A binder to a small, polar protein has a chemical bill to pay: every charge or hydrogen-bonding group it buries loses its water and needs a new partner. The target here is a homeodomain-only protein-like sequence from Palaeoptera, and the binder is a nanobody. Nothing below has been made or assayed, so all structures and binding effects are predictions.

Target: MSSSSGSIQSMSPPNMSPQRNVIQITAEQWDALEAQFAKVKNPHPTDLVLLAAEIGLDESDVQAWYTQRIAAWRRSQGLTPYSGRVD

Starting nanobody: QVQLQESGGGLVAAGGSLRLSCAASGNVSRDYAYGWYRQAPGKERELVASISAGGTTNYADSVKGRFTISRDNAKNTVYLAMASLKPEDTAVYYCAASLSLDDASTPRSFGSARYWGQGTQVTVSS

Folding the sequences together gives this model.
Amino acid sequence: MSSSSGSIQSMSPPNMSPQRNVIQITAEQWDALEAQFAKVKNPHPTDLVLLAAEIGLDESDVQAWYTQRIAAWRRSQGLTPYSGRVD
Amino acid sequence: QVQLQESGGGLVAAGGSLRLSCAASGNVSRDYAYGWYRQAPGKERELVASISAGGTTNYADSVKGRFTISRDNAKNTVYLAMASLKPEDTAVYYCAASLSLDDASTPRSFGSARYWGQGTQVTVSS
């Protein structure tokens, strides 16, 4: 007698398959991040914690934003997004 | 905050040429991509030409071979050189700047920012 029940049920919505985390950034938050980036490309971590608190974003999201922003800046300068020659 | 100001629009005879300029100010950088859009009366705004931060250009089929987009990063200015103008090119032309932080190399996406200018009128008479 074979079991035909294949009974593992998924309650996940079938058409909801986000590939990446999308972090909501308001125009005001974006402008604040850009202003800080214009001043300092490699800020002290404490400065990012303070900025995150000031503008209402998680510290980890600010760090990730900054990392991606630096990579974009390096590409526009003709540099690699990261240095293969690490100190 | 990026601010964009278009200039160079006006009235021109069919077959003529015109050059639009878009001066960017504020917290701009060479990372920003730029585009020219246009909106004719009764029509939706459409992309005409774009130029990436790396200098890659793209054009709507209706303007290929007649329009050229370029950028001068030292002046934070983008240009649209328009030649062989036709009456159907008549529209308000808008400059847009955008920066996308949706890099496949990271698990997080921050989407993009986009800024618009006020527009400049181009009118092509026959």
């Amino acid at each position: 007698m074979s079991s035909s029940s294949g009974s593992i049920q998924s309650m996940s919505p079938p058409n909801m398959s986000p590939q990446r985390n999308v972090i909501q950034i308001t125009a005001e938050q974006w402008d604040a991040l850009e202003a800080q980036f214009a001043k300092v490309k490699n800020p002290h971590p404490t400065d990012l914690v303070l900025l995150a608190a000031e503008i209402g974003l998680d510290e980890s999201d600010v760090q990730a934003w900054y990392t991606q922003r630096i990579a974009a800046w390096r590409r526009s300068q003709g540099l690699t997004p990261y240095s293969g020659r690490v100190d | 905050q990026v601010q964009l100001q278009e200039s160079g629009g006006g009235l021109v005879a069919a077959g003529g040429s015109l050059r639009l300029s878009c001066a960017a100010s504020g917290n701009v950088s060479r990372d920003y991509a730029y585009g020219w859009y246009r909106q004719a009366p009764g029509k939706e705004r459409e992309l005409v030409a774009s130029i990436s931060a790396g200098g890659t250009t793209n054009y709507a089929d209706s303007v290929k071979g007649r329009f050229t987009i370029s950028r001068d990063n030292a002046k934070n200015t983008v240009y649209l050189a328009m030649a062989s103008l036709k009456p159907e090119d008549t529209a308000v032309y808008y400059c847009a700047a955008s920066l996308s932080l949706d890099d496949a190399s990271t698990p997080r996406s921050f989407g993009s920012a986009r800024y618009w200018g006020q527009g400049t009128q181009v009118t092509v008479s026959s």

Numbering runs sequentially along each chain, with no antibody scheme. Each candidate is built on the current lead, initially the starting nanobody, for which no reliable binding pose emerges.

### Candidate 1

The S29Y/D31V/S109Y variant's predicted affinity for the target decreases. These edits add aromatic and hydrophobic surface to CDR1 and CDR3, but neither version docks convincingly, so contacts cannot explain the drop.

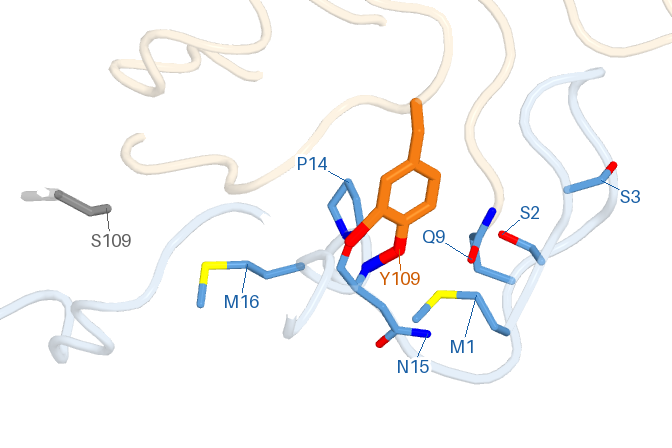
S109Y near target P14, N15 and M16, with the old binder overlaid on the new pose (old side chain gray, new orange, target residues blue). The close-ups each come from a single predicted structure, whose polar contacts are dashed; only those that persist from model to model count as bonds in the text.

### Candidate 2

Y32A/R108L/F110I is predicted to be unfavorable for binding. It removes a CDR1 aromatic, plus a charge and an aromatic from CDR3. The pose stays uncertain, leaving the cause open.

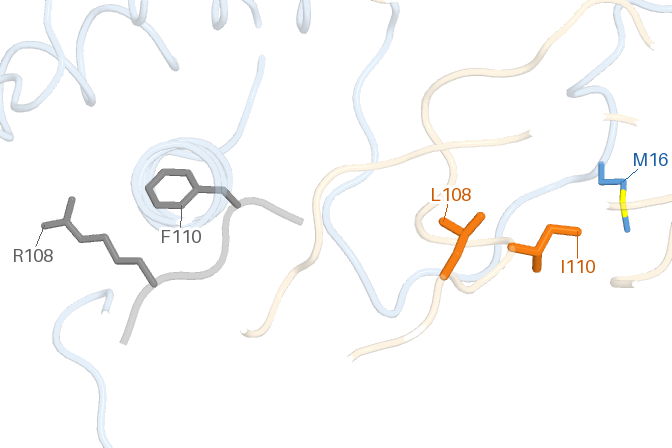
F110I and R108L with target M16, the old binder overlaid on the new pose.

### Candidate 3

Introduced into CDR3, D102Y/T106N compromises the modelled affinity. An acid becomes an aromatic and a hydroxyl becomes an amide, again without a dependable interface to interpret.

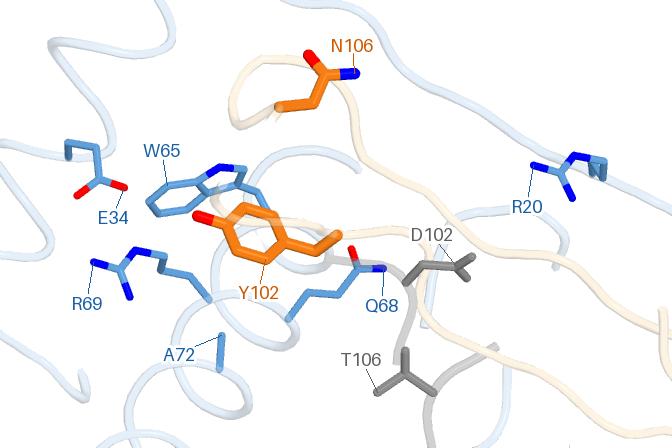
D102Y and T106N with target R20, W65, Q68 and R69.

### Candidate 4

Owing to R30H/L99P, the complex is expected to weaken. CDR1 loses a firm positive charge and proline restricts the CDR3 backbone, but no trustworthy pose shows whether either matters. The starting nanobody remains the current lead.

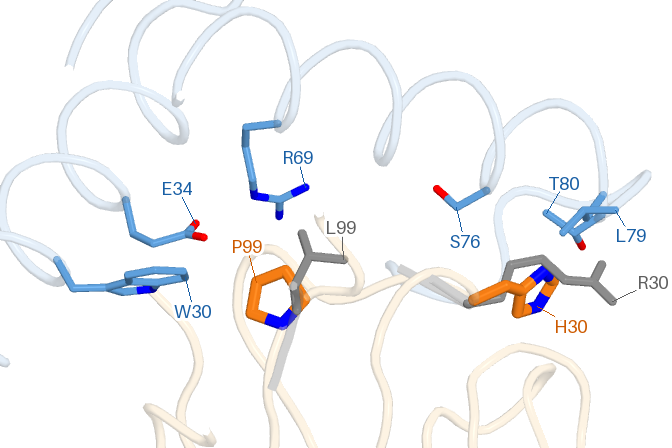
R30H and L99P with target W30, E34 and R69, the old binder overlaid on the new pose.

### Candidate 5

The P107R/F110W variant's predicted affinity increases, and it becomes the current lead. A credible pose appears: binder R107 makes a backbone-to-backbone hydrogen bond with target N21, while binder W110 rests against target I23, A64 and W65.

Replacing proline frees a backbone NH and loosens the loop, which may help it lie along the target's strand. The indole also suits that hydrophobic patch. Since the edits arrive together, neither can take the credit.

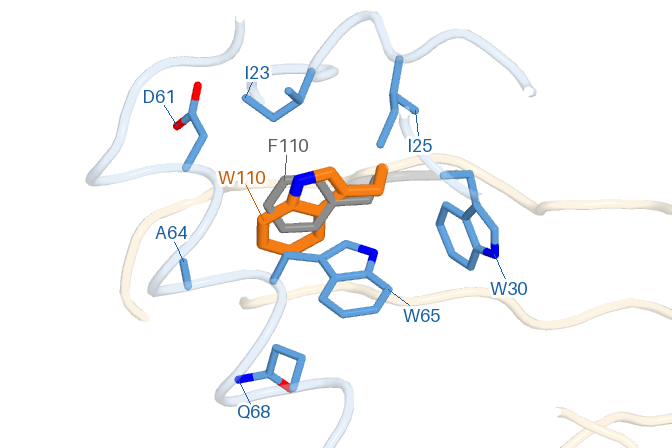
F110W among target I23, W30, A64 and W65.

### Candidate 6

R108W/S109L is predicted to be strongly unfavorable, and the pose is no longer reliable. In the current lead, binder R108 lies against target I23 and A64, hydrogen-bonds to S60 and forms a salt bridge with D61. Binder S109 pairs its backbone with target N21 and I23.

Leucine could in principle keep those backbone bonds, whereas tryptophan cannot supply the charge. That makes R108W the likelier culprit, though it is not isolated.

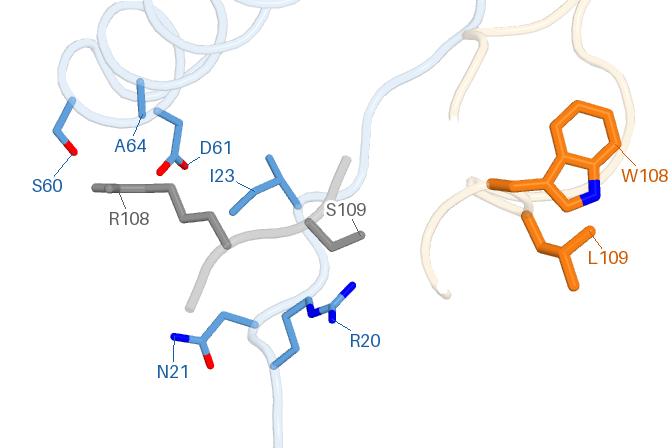
R108W and S109L overlaid on the earlier pose, with target N21, I23, S60 and D61.

### Candidate 7

Introduced alone into CDR1, D31L severely compromises the computed affinity and leaves the docking uncertain. Binder D31 sits against target R69 and W73, with a salt bridge to R69 and a hydrogen bond to S76. Leucine is similar in size but can make neither bond, so the carboxylate probably helps anchor this pose.

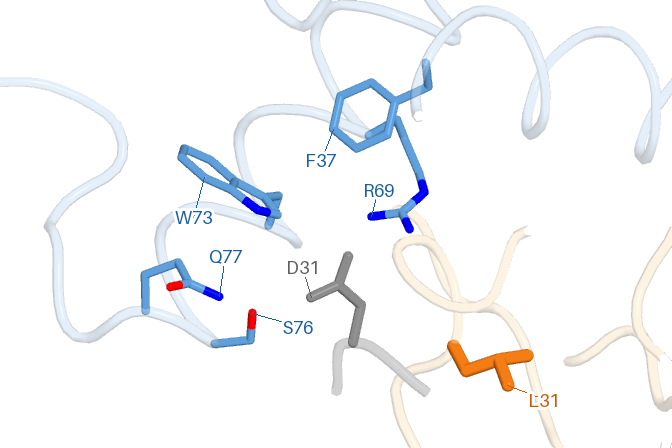
D31L overlaid on the earlier pose, with target R69, W73 and S76.

### Candidate 8

With R30T, the modelled complex weakens. Binder R30 in CDR1 leans on target S76, whereas threonine only grazes S76 and Q77, and the pose shifts. The shorter side chain may lack the necessary reach.

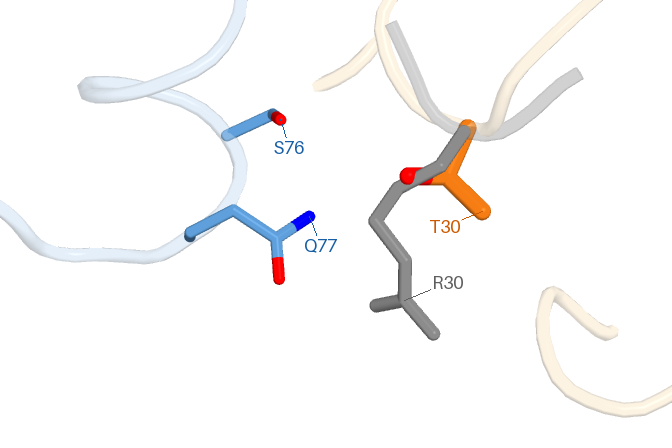
R30T beside target S76 and Q77.

### Candidate 9

The D102N/R107E variant's predicted affinity decreases. Binder D102 loses its salt bridge with target R20, and the neutral asparagine merely brushes target Q68. Binder E107 still has a backbone hydrogen bond to target N21, and binder W110 gains contact with Q68. The lost ion pair is a plausible cause, but the charge reversal at 107 may contribute.

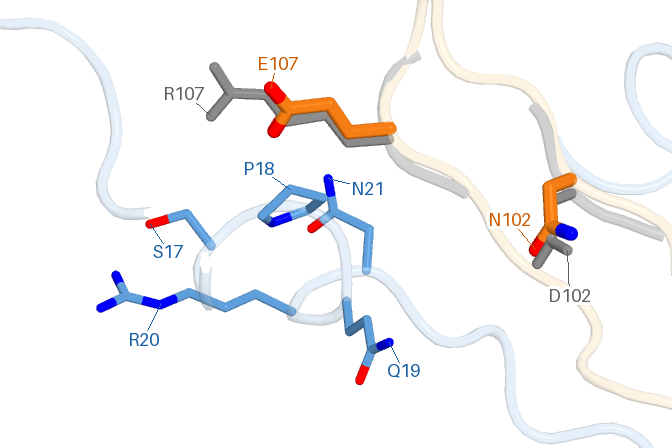
R107E and D102N with target Q19, R20 and N21.

### Candidate 10

D31W/Y32H/D102Y is computed to be highly unfavorable, with no dependable pose. It removes the binder acids that pair with target R69 and R20. It also replaces binder Y32, which lies against target E34 and hydrogen-bonds to both E34 and W30. The added rings apparently cannot compensate for these polar interactions.

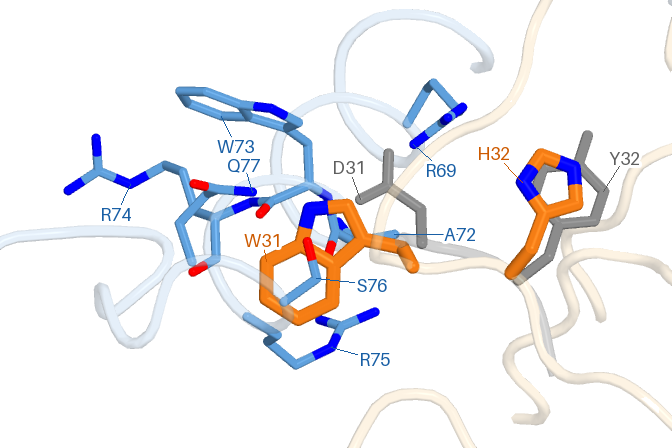
D31W and Y32H overlaid on the earlier pose, with target R69, W73 and S76.

### Candidate 11

Introduced into the current lead, D31E/S109N lowers the expected affinity and makes the pose uncertain. Glutamate keeps the charge, but its extra methylene could misalign the bonds to target R69 and S76. Alternatively, asparagine, which tends to disfavor strands, could disturb the pairing with target N21 and I23.

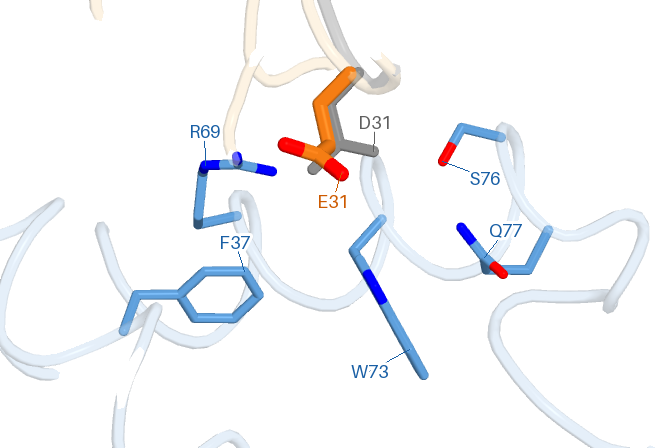
D31E overlaid on the earlier pose, with target R69, W73 and S76.

### Candidate 12

Owing to S105R/G111L, the predicted complex strengthens, giving a new current lead. Neither original CDR3 residue has a consistent target contact. Afterwards, binder R105 still has none, and binder L111 only skims target I25 and W30.

The pose shifts, with binder S112 replacing A113 against target W30. Swapping out glycine may steady the loop, but direct contacts explain little of the gain.

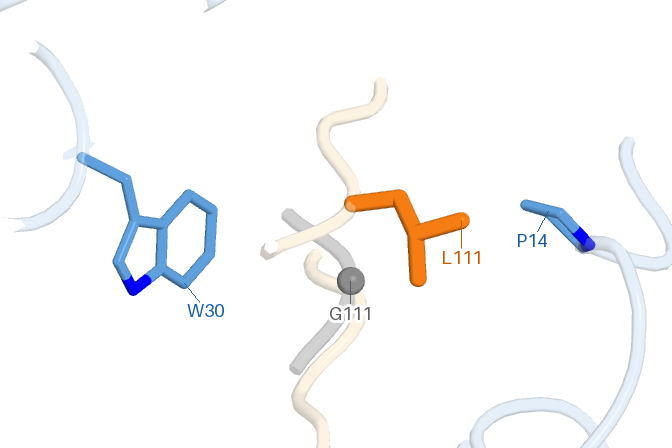
G111L with target P14 and W30.

### Candidate 13

The N27D/D31G/Y34Q variant's predicted affinity falls steeply, and its docking becomes unreliable. In the current lead, binder N27 rests on target A38 and binder Y34 is in marginal contact with target M11. Glycine also erases binder D31's bonds to target R69 and S76. That loss is the natural suspect given D31L, although all three CDR1 edits could matter.

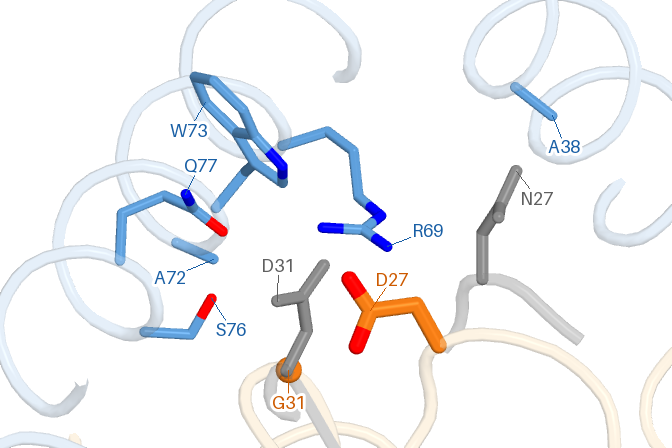
D31G and N27D overlaid on the earlier pose, with target A38, R69 and S76.

### Candidate 14

A53T is predicted to be favorable and is carried forward. The CDR2 alanine has no persistent contact, while threonine reaches target S76. Its modest extra bulk may fill a gap, though the pose also shifts, so the benefit need not be local.

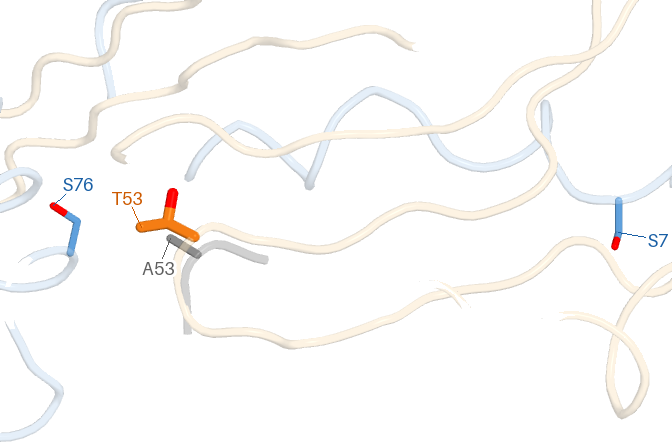
A53T with target S7 and S76.

### Candidate 15

Introduced into CDR3, L101F/S109I/W110F improves the modelled affinity and becomes the current lead. Binder F101 keeps leucine's contacts with target W30, W65, Q68 and R69, now offering a ring to the tryptophans. Binder I109 retains the backbone bonds to target N21 and I23 and adds contact with R20. Binder F110, the original residue restored, keeps target I23, A64 and W65 but trades W30 for D61.

As the pose shifts, binder L111 gains contact with target V22 and backbone bonds to I23 and I25. In CDR1, N27 leaves target A38, and V28 leaves target F37 and R69. The longer strand pairing, which beta-branched isoleucine should suit, plausibly outweighs these losses, but no edit is isolated.

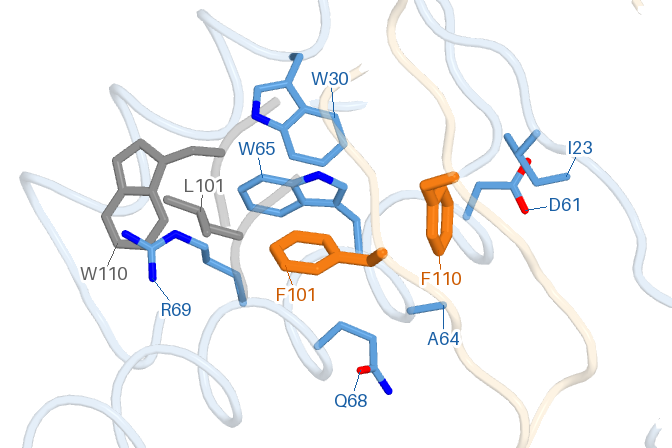
W110F and L101F with target I23, W30, W65 and Q68, the old binder overlaid on the new pose.

### Candidate 16

With R108D/F110R, the complex is predicted to weaken greatly and adopts a different pose. Binder D108 loses the salt bridge with target D61 and makes only glancing contacts with N21, V22, I23 and Q68. Binder R110 finds no stable partner. Placing an acid near an acid, and a charge in a hydrophobic patch, probably disrupts the original arrangement.

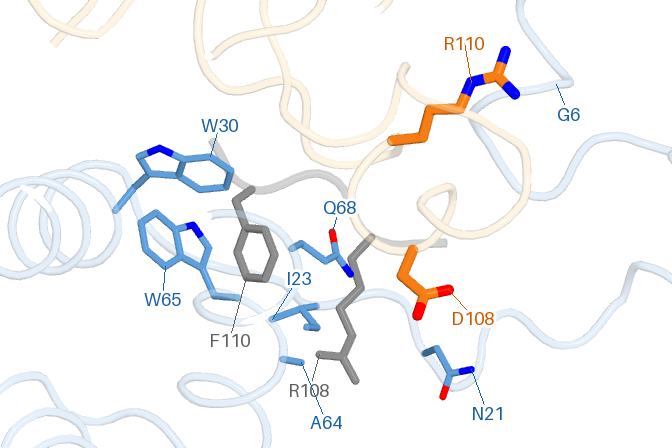
R108D and F110R with target N21, I23, A64 and W65.

### Candidate 17

The S112D/R114Q variant's computed affinity drops sharply, and no reliable pose survives. Binder S112 nestles against target I25 and W30 and hydrogen-bonds to the backbone of I25, T26 and A27. Binder R114 lies on target A27 and forms a salt bridge with the target's own D31. Aspartate may be too costly to bury in the serine's place, and glutamine cannot maintain the ion pair.

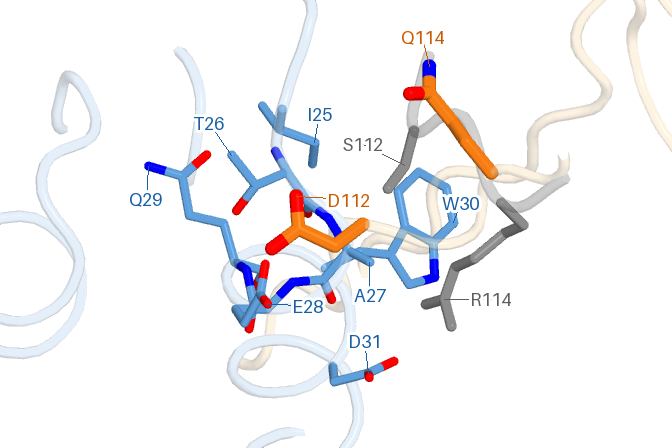
S112D and R114Q overlaid on the earlier pose, with target I25, A27, W30 and D31.

### What this target wants

The best design is candidate 15, carrying A53T/L101F/S105R/P107R/S109I/G111L. Its predicted binding is far better than the start's, with a confidently modelled interface.

Final nanobody: QVQLQESGGGLVAAGGSLRLSCAASGNVSRDYAYGWYRQAPGKERELVASISTGGTTNYADSVKGRFTISRDNAKNTVYLAMASLKPEDTAVYYCAASLSFDDARTRRIFLSARYWGQGTQVTVSS

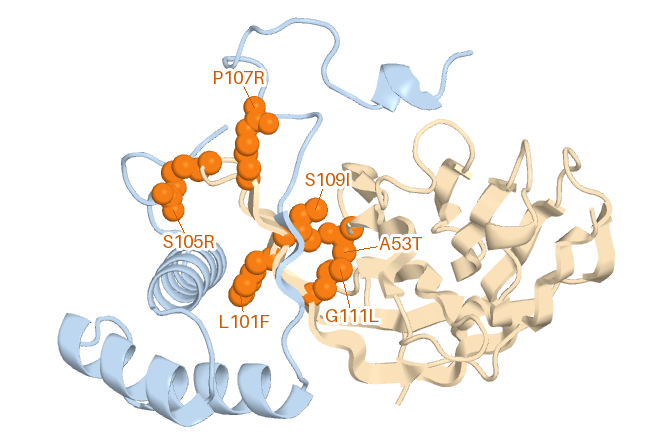
The final complex, target pale blue and binder pale orange, with side chains that differ from the start as orange spheres.

The predictions favor a CDR3 that pairs like a strand with target N21, I23 and I25, through the backbones of binder 107, 109 and 111. Isoleucine at 109 and leucine at 111 suit this stretch, while binder L47 and N58 flank target V22.

They also favor hydrophobic side chains over the target's I23, W30, A64 and W65: leucine at binder 99, phenylalanine at 101, and an aromatic at 110, where both tryptophan and phenylalanine appear in successful candidates. A small hydroxyl at 112 fits the target backbone from I25 to A27.

Around that core, the preference is for matched charges: binder D102 with target R20, R108 with D61, and R114 with D31. Binder D103 adds a hydrogen bond to target Q68. Binder D31 and R30 matter in an earlier pose and T53 brings a gain, so all are worth keeping, although they are not among the final interface's main contacts.

The predictions argue against neutralizing or reversing the paired charges, putting charge at 110 or 112, or expecting hydrophobic bulk to replace a salt bridge. Most of that evidence comes from combined edits, so it is firmer for the overall pattern than for any one position.